User: The target is an MmcQ/YjbR family DNA-binding protein from Bacteroidota: MSSNDNFRQIALSFAETTEVPHFEKHAFRSNKKIFATLIEESGLGVALLSQAEQYIFCKTDEKNIYPVPNKWGLKGATYLIVKNISKKLLKEILETAYQLSLQPAPAKSK

The starting nanobody, numbered sequentially, is: DVQLQESGGGLVQAGGSLRLSCAASGSILDMDILGWWRQAPGKEREFVARILGMRETELADSVKGRFTISIDSAENTLALQMNRLKPEDTAVYYCFAQGFSSYWGQGTQVTVSS

Here is the predicted structure of the unmutated complex.
Amino acid sequence: MSSNDNFRQIALSFAETTEVPHFEKHAFRSNKKIFATLIEESGLGVALLSQAEQYIFCKTDEKNIYPVPNKWGLKGATYLIVKNISKKLLKEILETAYQLSLQPAPAKSK
Amino acid sequence: DVQLQESGGGLVQAGGSLRLSCAASGSILDMDILGWWRQAPGKEREFVARILGMRETELADSVKGRFTISIDSAENTLALQMNRLKPEDTAVYYCFAQGFSSYWGQGTQVTVSS
């Protein structure tokens, strides 16, 4: 089973999670919020984490887990080089992003 | 809407070098994939080189060891250094970026004479 298949299976294992096409990406959504995306051809993933969780996970493997280098990365969007991340760590990251998606939306965005 | 503009194409003798550049109207830091594809006359467009997540480089087997892809985030440009060029490298070279949407440049002609 490929690392991309692992990503997809883990993301879809969470309750009420659906996969939706988004241009050339696959987005994984729960509670009307996208919590992760995958460019399946390349194995480049993104997890939407809090800033605190992003910091912790990035410290685990800075080569393969790192902030997106733009304003979304400053808010917690995190690149994952999926083929180089263990299935166990990938599940921890994706579950964390999923749990964040269950929280109520902020009252207003900046 | 991001616009991509290639430069650096031209005519070169086999064994020579060219450096292609691609300027973007929007920030390349917003792109998940940046790369180069090419199309020779009578052939389908083919992958040449790409950078994933601003870090991971991939090259087509036919150009490994001869071509180098790079990003200059300060200049907001993508580059392709092409060394030891062969007549088979003759093609229109297209800059490609994928972020929220996919964007293609207009192409720049590279002609390698024997």
């Amino acid at each position: 089973m490929s690392s991309n298949d692992n990503f997809r299976q883990i993301a879809l294992s969470f309750a009420e999670t659906t996969e939706v096409p988004h241009f050339e990406k696959h987005a994984f959504r729960s509670n009307k919020k996208i919590f992760a995306t995958l460019i399946e051809e390349s194995g480049l993933g993104v997890a939407l984490l809090s800033q605190a969780e992003q910091y912790i996970f990035c410290k685990t493997d800075e080569k393969n887990i790192y902030p997106v280098p733009n304003k979304w990365g400053l808010k917690g969007a995190t690149y994952l080089i999926v083929k180089n991340i263990s299935k166990k760590l990938l599940k921890e990251i994706l579950e964390t992003a999923y749990q964040l998606s269950l929280q109520p939306a902020p009252a207003k965005s900046k | 809407d991001v616009q991509l503009q290639e430069s650096g194409g031209g005519l070169v003798q086999a064994g020579g070098s060219l450096r292609l550049s691609c300027a973007a109207s929007g920030s390349i830091l917003d792109m998940d994939i940046l790369g180069w594809w090419r199309q020779a006359p009578g052939k389908e467009r083919e992958f040449v080189a790409r950078i994933l997540g601003m870090r991971e480089t991939e090259l087509a087997d036919s150009v490994k060891g001869r071509f180098t892809i790079s990003i200059d985030s300060a200049e907001n440009t993508l580059a392709l250094q092409m060394n030891r060029l062969k007549p088979e490298d003759t093609a229109v070279y297209y800059c490609f970026a994928q972020g929220f949407s996919s964007y293609w440049g207009q192409g720049t002609q590279v002609t390698v004479s024997s």

All structures and outcomes here are computed predictions, unconfirmed by experiment.

Is the L29K, D32E candidate worse at binding than the starting reference?

Expert: No, they're predicted to be comparable, so the reference stays. Binder Glu32 keeps aspartate's salt bridge to target Lys25 and reaches Leu44, but loses the hydrogen bond to Tyr79. Some CDR3 contacts also disappear. Binder position 29 only grazes the target either way.

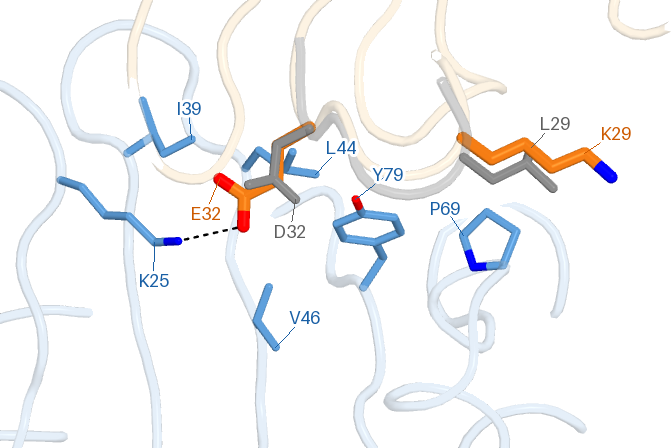
D32E and L29K, with old side chains gray, new ones orange, and target residues including Lys25 and Tyr79 blue. Dashes in these pictures mark polar contacts in a single prediction; the text counts only contacts that most of the models share.

User: Is E56V with F100M an upgrade?

Expert: Yes, a predicted upgrade, and it becomes the reference. Binder Glu56 only skims target Lys83, whereas Val56 rests against hydrophobic Ile81. Binder Met100 gives up phenylalanine's packing with target His22 and Phe23. Valine may be the helpful edit, but neither is isolated.

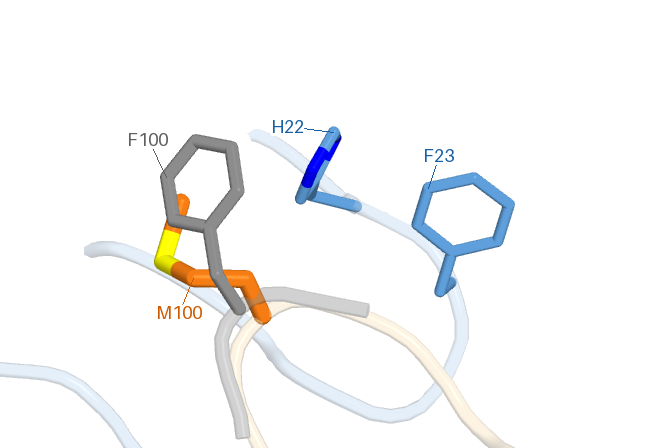
F100M beside target His22 and Phe23.

User: Would G53N, R55Q and E58F be a gain or a loss for binding?

Expert: A large predicted loss. The candidate has no reliable placement on the target. In the reference, binder Gly53 and Arg55 both engage target Tyr66, so disturbing them may be costly, though E58F could contribute.

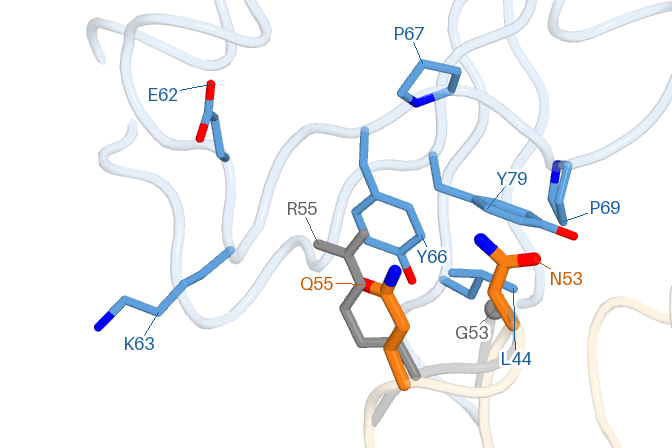
G53N and R55Q overlaid on the reference pose, near target Glu62 and Tyr66.

User: Does the R55S, S102H candidate bind worse than the reference?

Expert: Yes, it's predicted to be worse. Binder Ser55 still meets target Tyr66 but lacks arginine's hydrogen bond to the Glu62 backbone, probably for want of reach. Binder His102 gains contact with target Phe23, while binder Asp30 loses its bond to target Asn70.

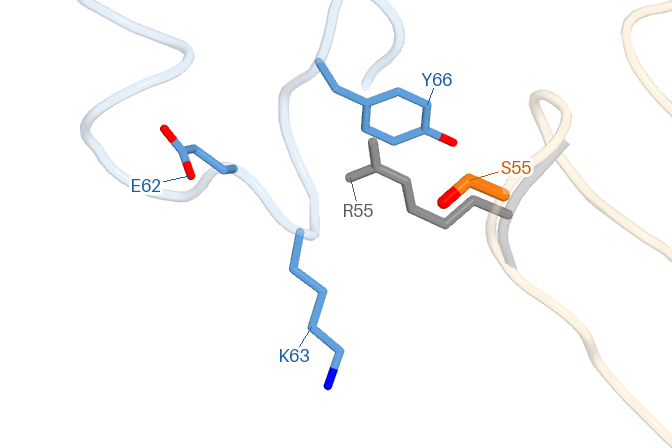
R55S beside target Glu62, Lys63 and Tyr66.

User: Are L52I, G53A and S102N an upgrade?

Expert: Yes, a computed upgrade, and all three carry forward. Binder Ile52 keeps contact with target Ser42 and adds Leu44. Binder Ala53 retains the backbone hydrogen bond to target Tyr66 and nestles among Leu44, Tyr66 and Tyr79. Binder position 102 makes no lasting contact either way. Added hydrophobic packing may help, but the credit can't be divided.

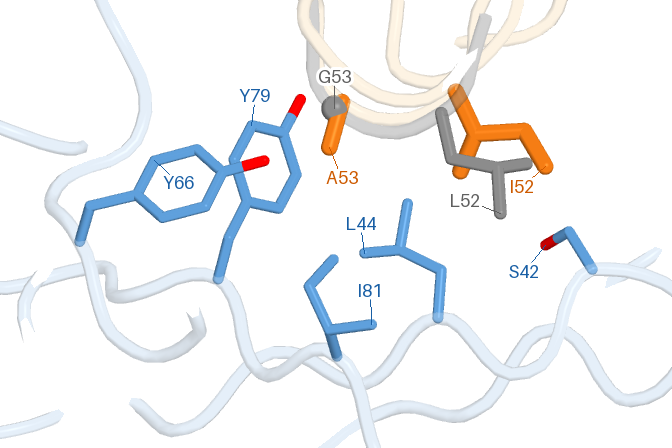
G53A and L52I near target Ser42, Leu44, Tyr66 and Tyr79.

User: Would A53F be a gain or a loss?

Expert: A large predicted loss, with no trustworthy pose. The space around alanine's methyl, bounded by target Leu44, Tyr66 and Tyr79, is probably too tight for a ring.

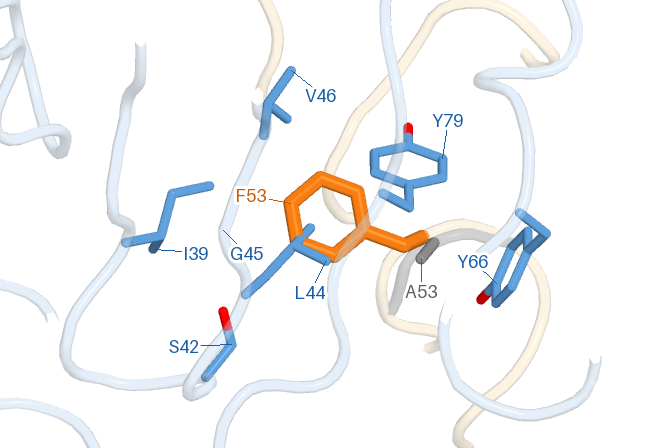
A53F overlaid on the reference pose, among target Leu44, Tyr66 and Tyr79.

User: Is the A53G, V56D, S101G candidate worse at binding?

Expert: Yes, worse in the prediction. Binder Gly53 keeps its backbone bond but sheds alanine's packing, and Asp56 puts a charge near target Ile81 and Lys83 without engaging either firmly. Binder Gly101 loses a faint contact with target Phe23, and binder Gly99 loses its backbone hydrogen bond to target Lys25. Any of these could matter.

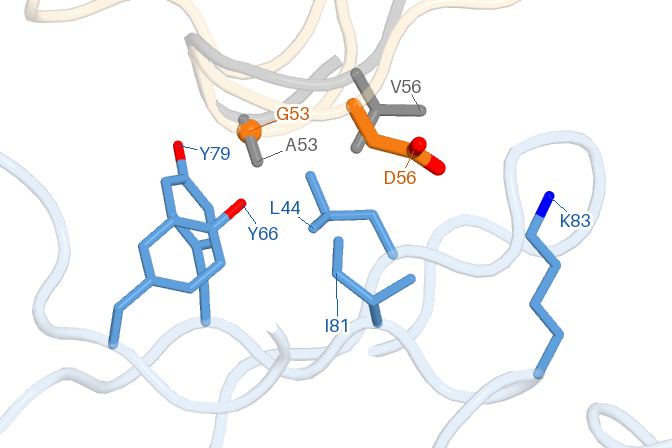
A53G and V56D near target Tyr66, Ile81 and Lys83.

User: Are D32K, A53T and S101N an upgrade?

Expert: No, a steep predicted downgrade, without a dependable pose. Binder Lys32 replaces the acid paired with target Lys25, which would plausibly turn attraction into repulsion. Branched Thr53 may also crowd the binder's fit, so the cause isn't isolated.

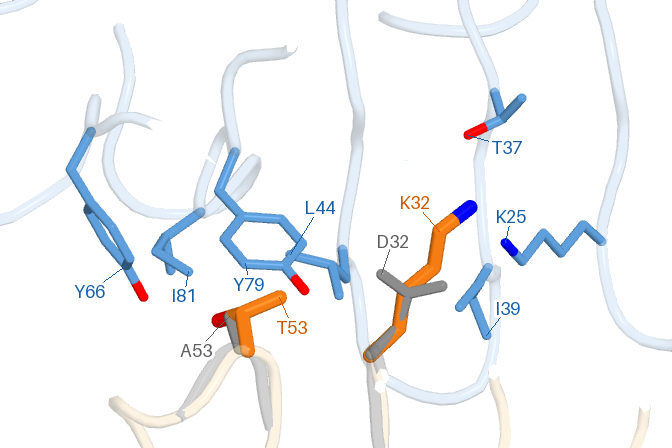
D32K and A53T overlaid on the reference pose, near target Lys25, Tyr66 and Tyr79.

User: Would L29T, I33Y and G99Q be a gain or a loss?

Expert: A large computed loss, and the placement becomes uncertain. In the reference, binder Ile33 lies against target Ile39, binder Gly99 bonds to target Lys25, and binder Leu29 hardly engages. Extra bulk at 33 or 99 may be hard to accommodate.

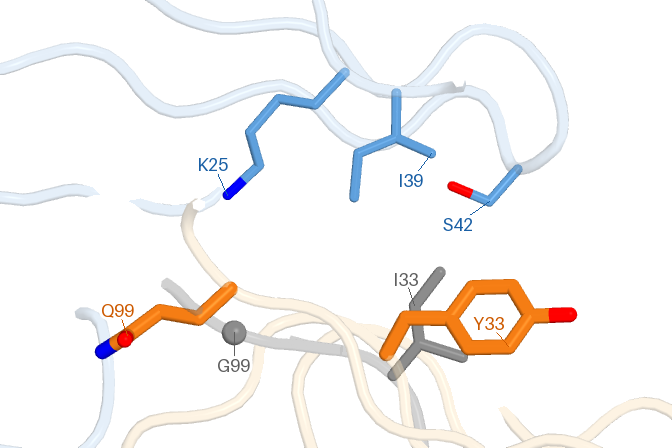
I33Y and G99Q near target Lys25, Ile39 and Ser42.

User: Does the R55Y, S101N candidate bind worse?

Expert: Yes, it's predicted to be far worse, with no convincing pose. Binder Ser101 only brushes target Phe23, so losing binder Arg55 and its bond to target Glu62 seems the likelier cause, though S101N isn't cleared.

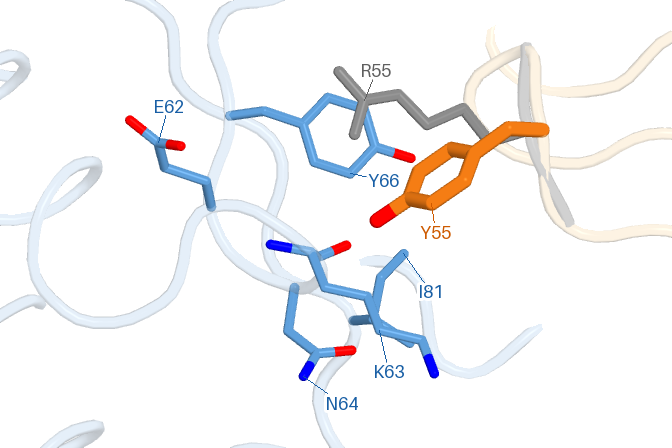
R55Y overlaid on the reference pose, near target Glu62, Lys63 and Tyr66.

User: Is L29F with M54F an upgrade?

Expert: Yes, a predicted upgrade, and the new reference. Where leucine made only glancing contact, binder Phe29 lies against target Pro69 and forms a backbone hydrogen bond with Asn70. Binder Phe54 keeps methionine's contact with target Pro69 and adds Tyr79. Aromatic rings often sit well against proline, which may explain the pair's benefit.

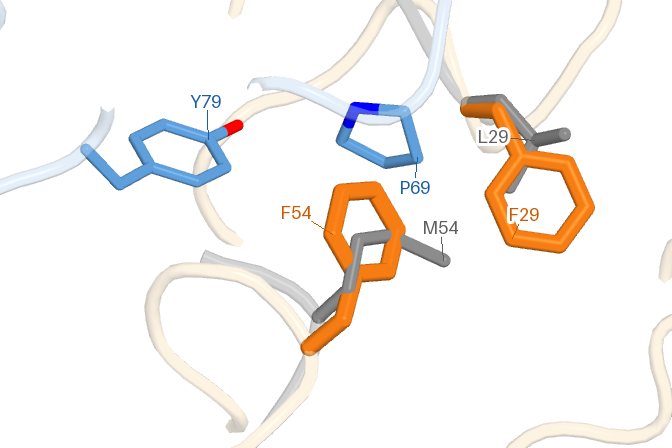
L29F and M54F beside target Pro69 and Tyr79.

User: Would D30R be a gain or a loss?

Expert: A predicted loss. Binder Asp30 hydrogen-bonds to target Asn70, which arginine only grazes. A short hydrogen-bond acceptor seems to suit this spot better than a long, positive side chain.

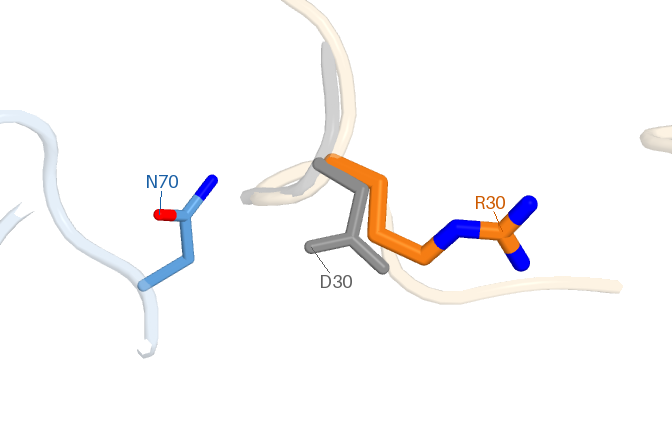
D30R beside target Asn70.

User: Is the D30T, A53Y candidate worse at binding?

Expert: Yes, far worse as modelled, and it can't be placed reliably. Binder Tyr53 probably crowds its site as phenylalanine seems to, and replacing binder Asp30 may also cost the bond to target Asn70.

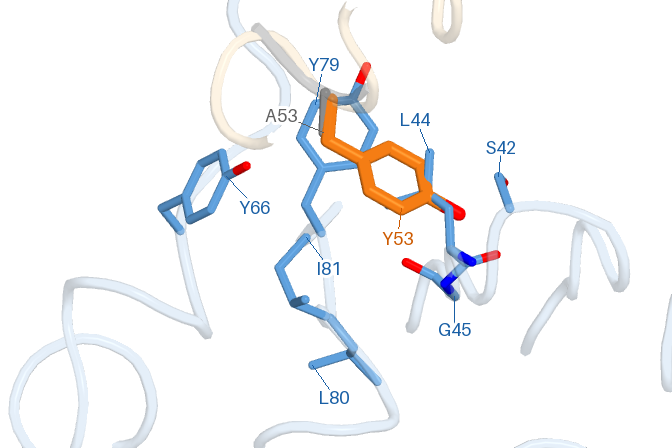
A53Y overlaid on the reference pose, among target Leu44, Tyr66 and Tyr79.

User: Is A53G alone an upgrade?

Expert: Yes, a predicted upgrade, and it becomes the reference. Binder Gly53 gives up alanine's packing but keeps the backbone bond to target Tyr66, while binder Asp32 regains contact with target Ile39. The contacts don't fully explain the gain; perhaps glycine lets the loop settle better beside binder Phe54. It suggests that the companion edits drove the earlier results involving G53A and A53G, although the surroundings have since changed.

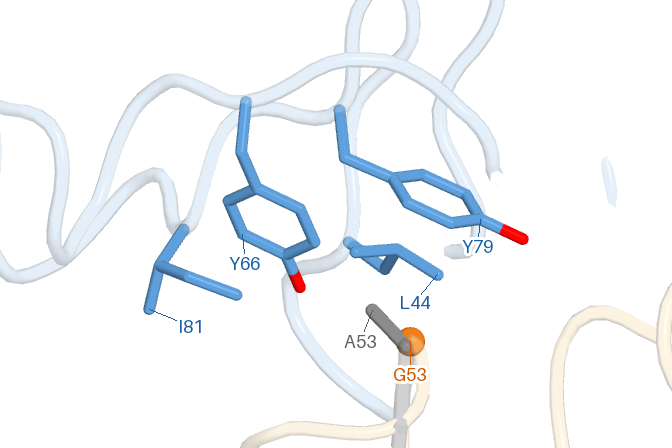
A53G among target Leu44, Tyr66, Tyr79 and Ile81.

User: Would M31L be a gain or a loss?

Expert: Neither one in the prediction, so the reference stays. Both side chains only skim target Tyr79. Binder Gly99 loses its bond to target Lys25 without evident cost.

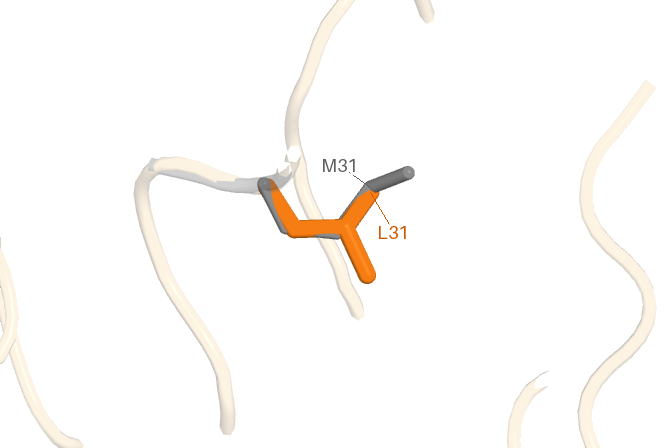
M31L, with no target residue close enough to draw.

User: Does the D30N, D32E candidate bind worse than the reference?

Expert: Yes, it's predicted to be far worse. Binder Asn30 still bonds to target Asn70, and binder Glu32 keeps the salt bridge but loses the hydrogen bond to target Tyr79. Binder Phe54 also leaves that tyrosine, and binder Gly99 and Met100 lose backbone bonds to target Lys25 and His22. The longer acid may shift the interface, but D32E alongside L29K is about neutral, so D30N or the changed surroundings may matter.

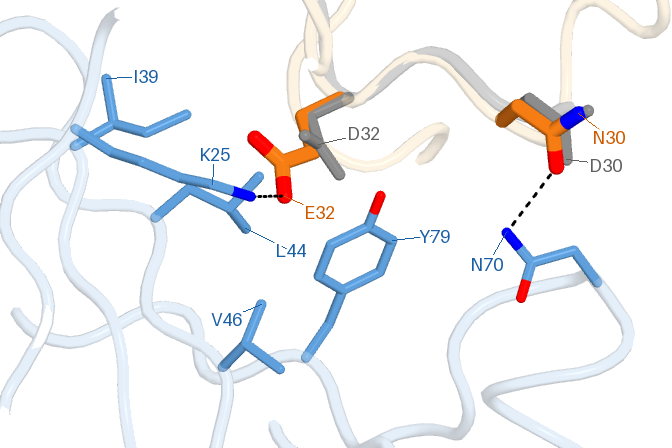
D32E and D30N near target Lys25, Asn70 and Tyr79.

User: Which design is best overall, and what does this target want?

Expert: The best carries L29F, L52I, M54F, E56V, F100M and S102N. It has a confidently modelled interface and is predicted to bind far better than the start: DVQLQESGGGLVQAGGSLRLSCAASGSIFDMDILGWWRQAPGKEREFVARIIGFRVTELADSVKGRFTISIDSAENTLALQMNRLKPEDTAVYYCFAQGMSNYWGQGTQVTVSS

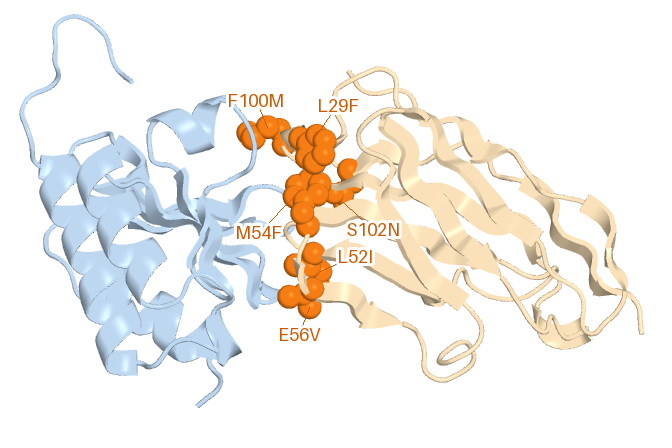
The final complex, with the target pale blue, the binder pale orange and side chains that differ from the start as orange spheres.

The predictions favor three polar anchors on the binder: Asp30 for target Asn70, Asp32 for target Lys25 and Tyr79, and Arg55 for target Tyr66 and the backbone of Glu62 and Lys63. Binder Arg50 adds a salt bridge to target Glu41, and binder Gly99 and Met100 supply backbone bonds.

Around these, they favor hydrophobic side chains, though that evidence comes from combined edits. Binder Phe29 and Phe54 meet target Pro69, while binder Ile33, Ile52 and Val56 meet target Ile39, Leu44 and Ile81 respectively. Binder position 53 does best small, with glycine preferred in the final setting.

On the binder, the predictions argue against bulk at 53 and arginine at 30 and, less directly, against a positive charge at 32, larger residues at 33 or 99, replacing Arg55, or changing Asp30 and Asp32 together.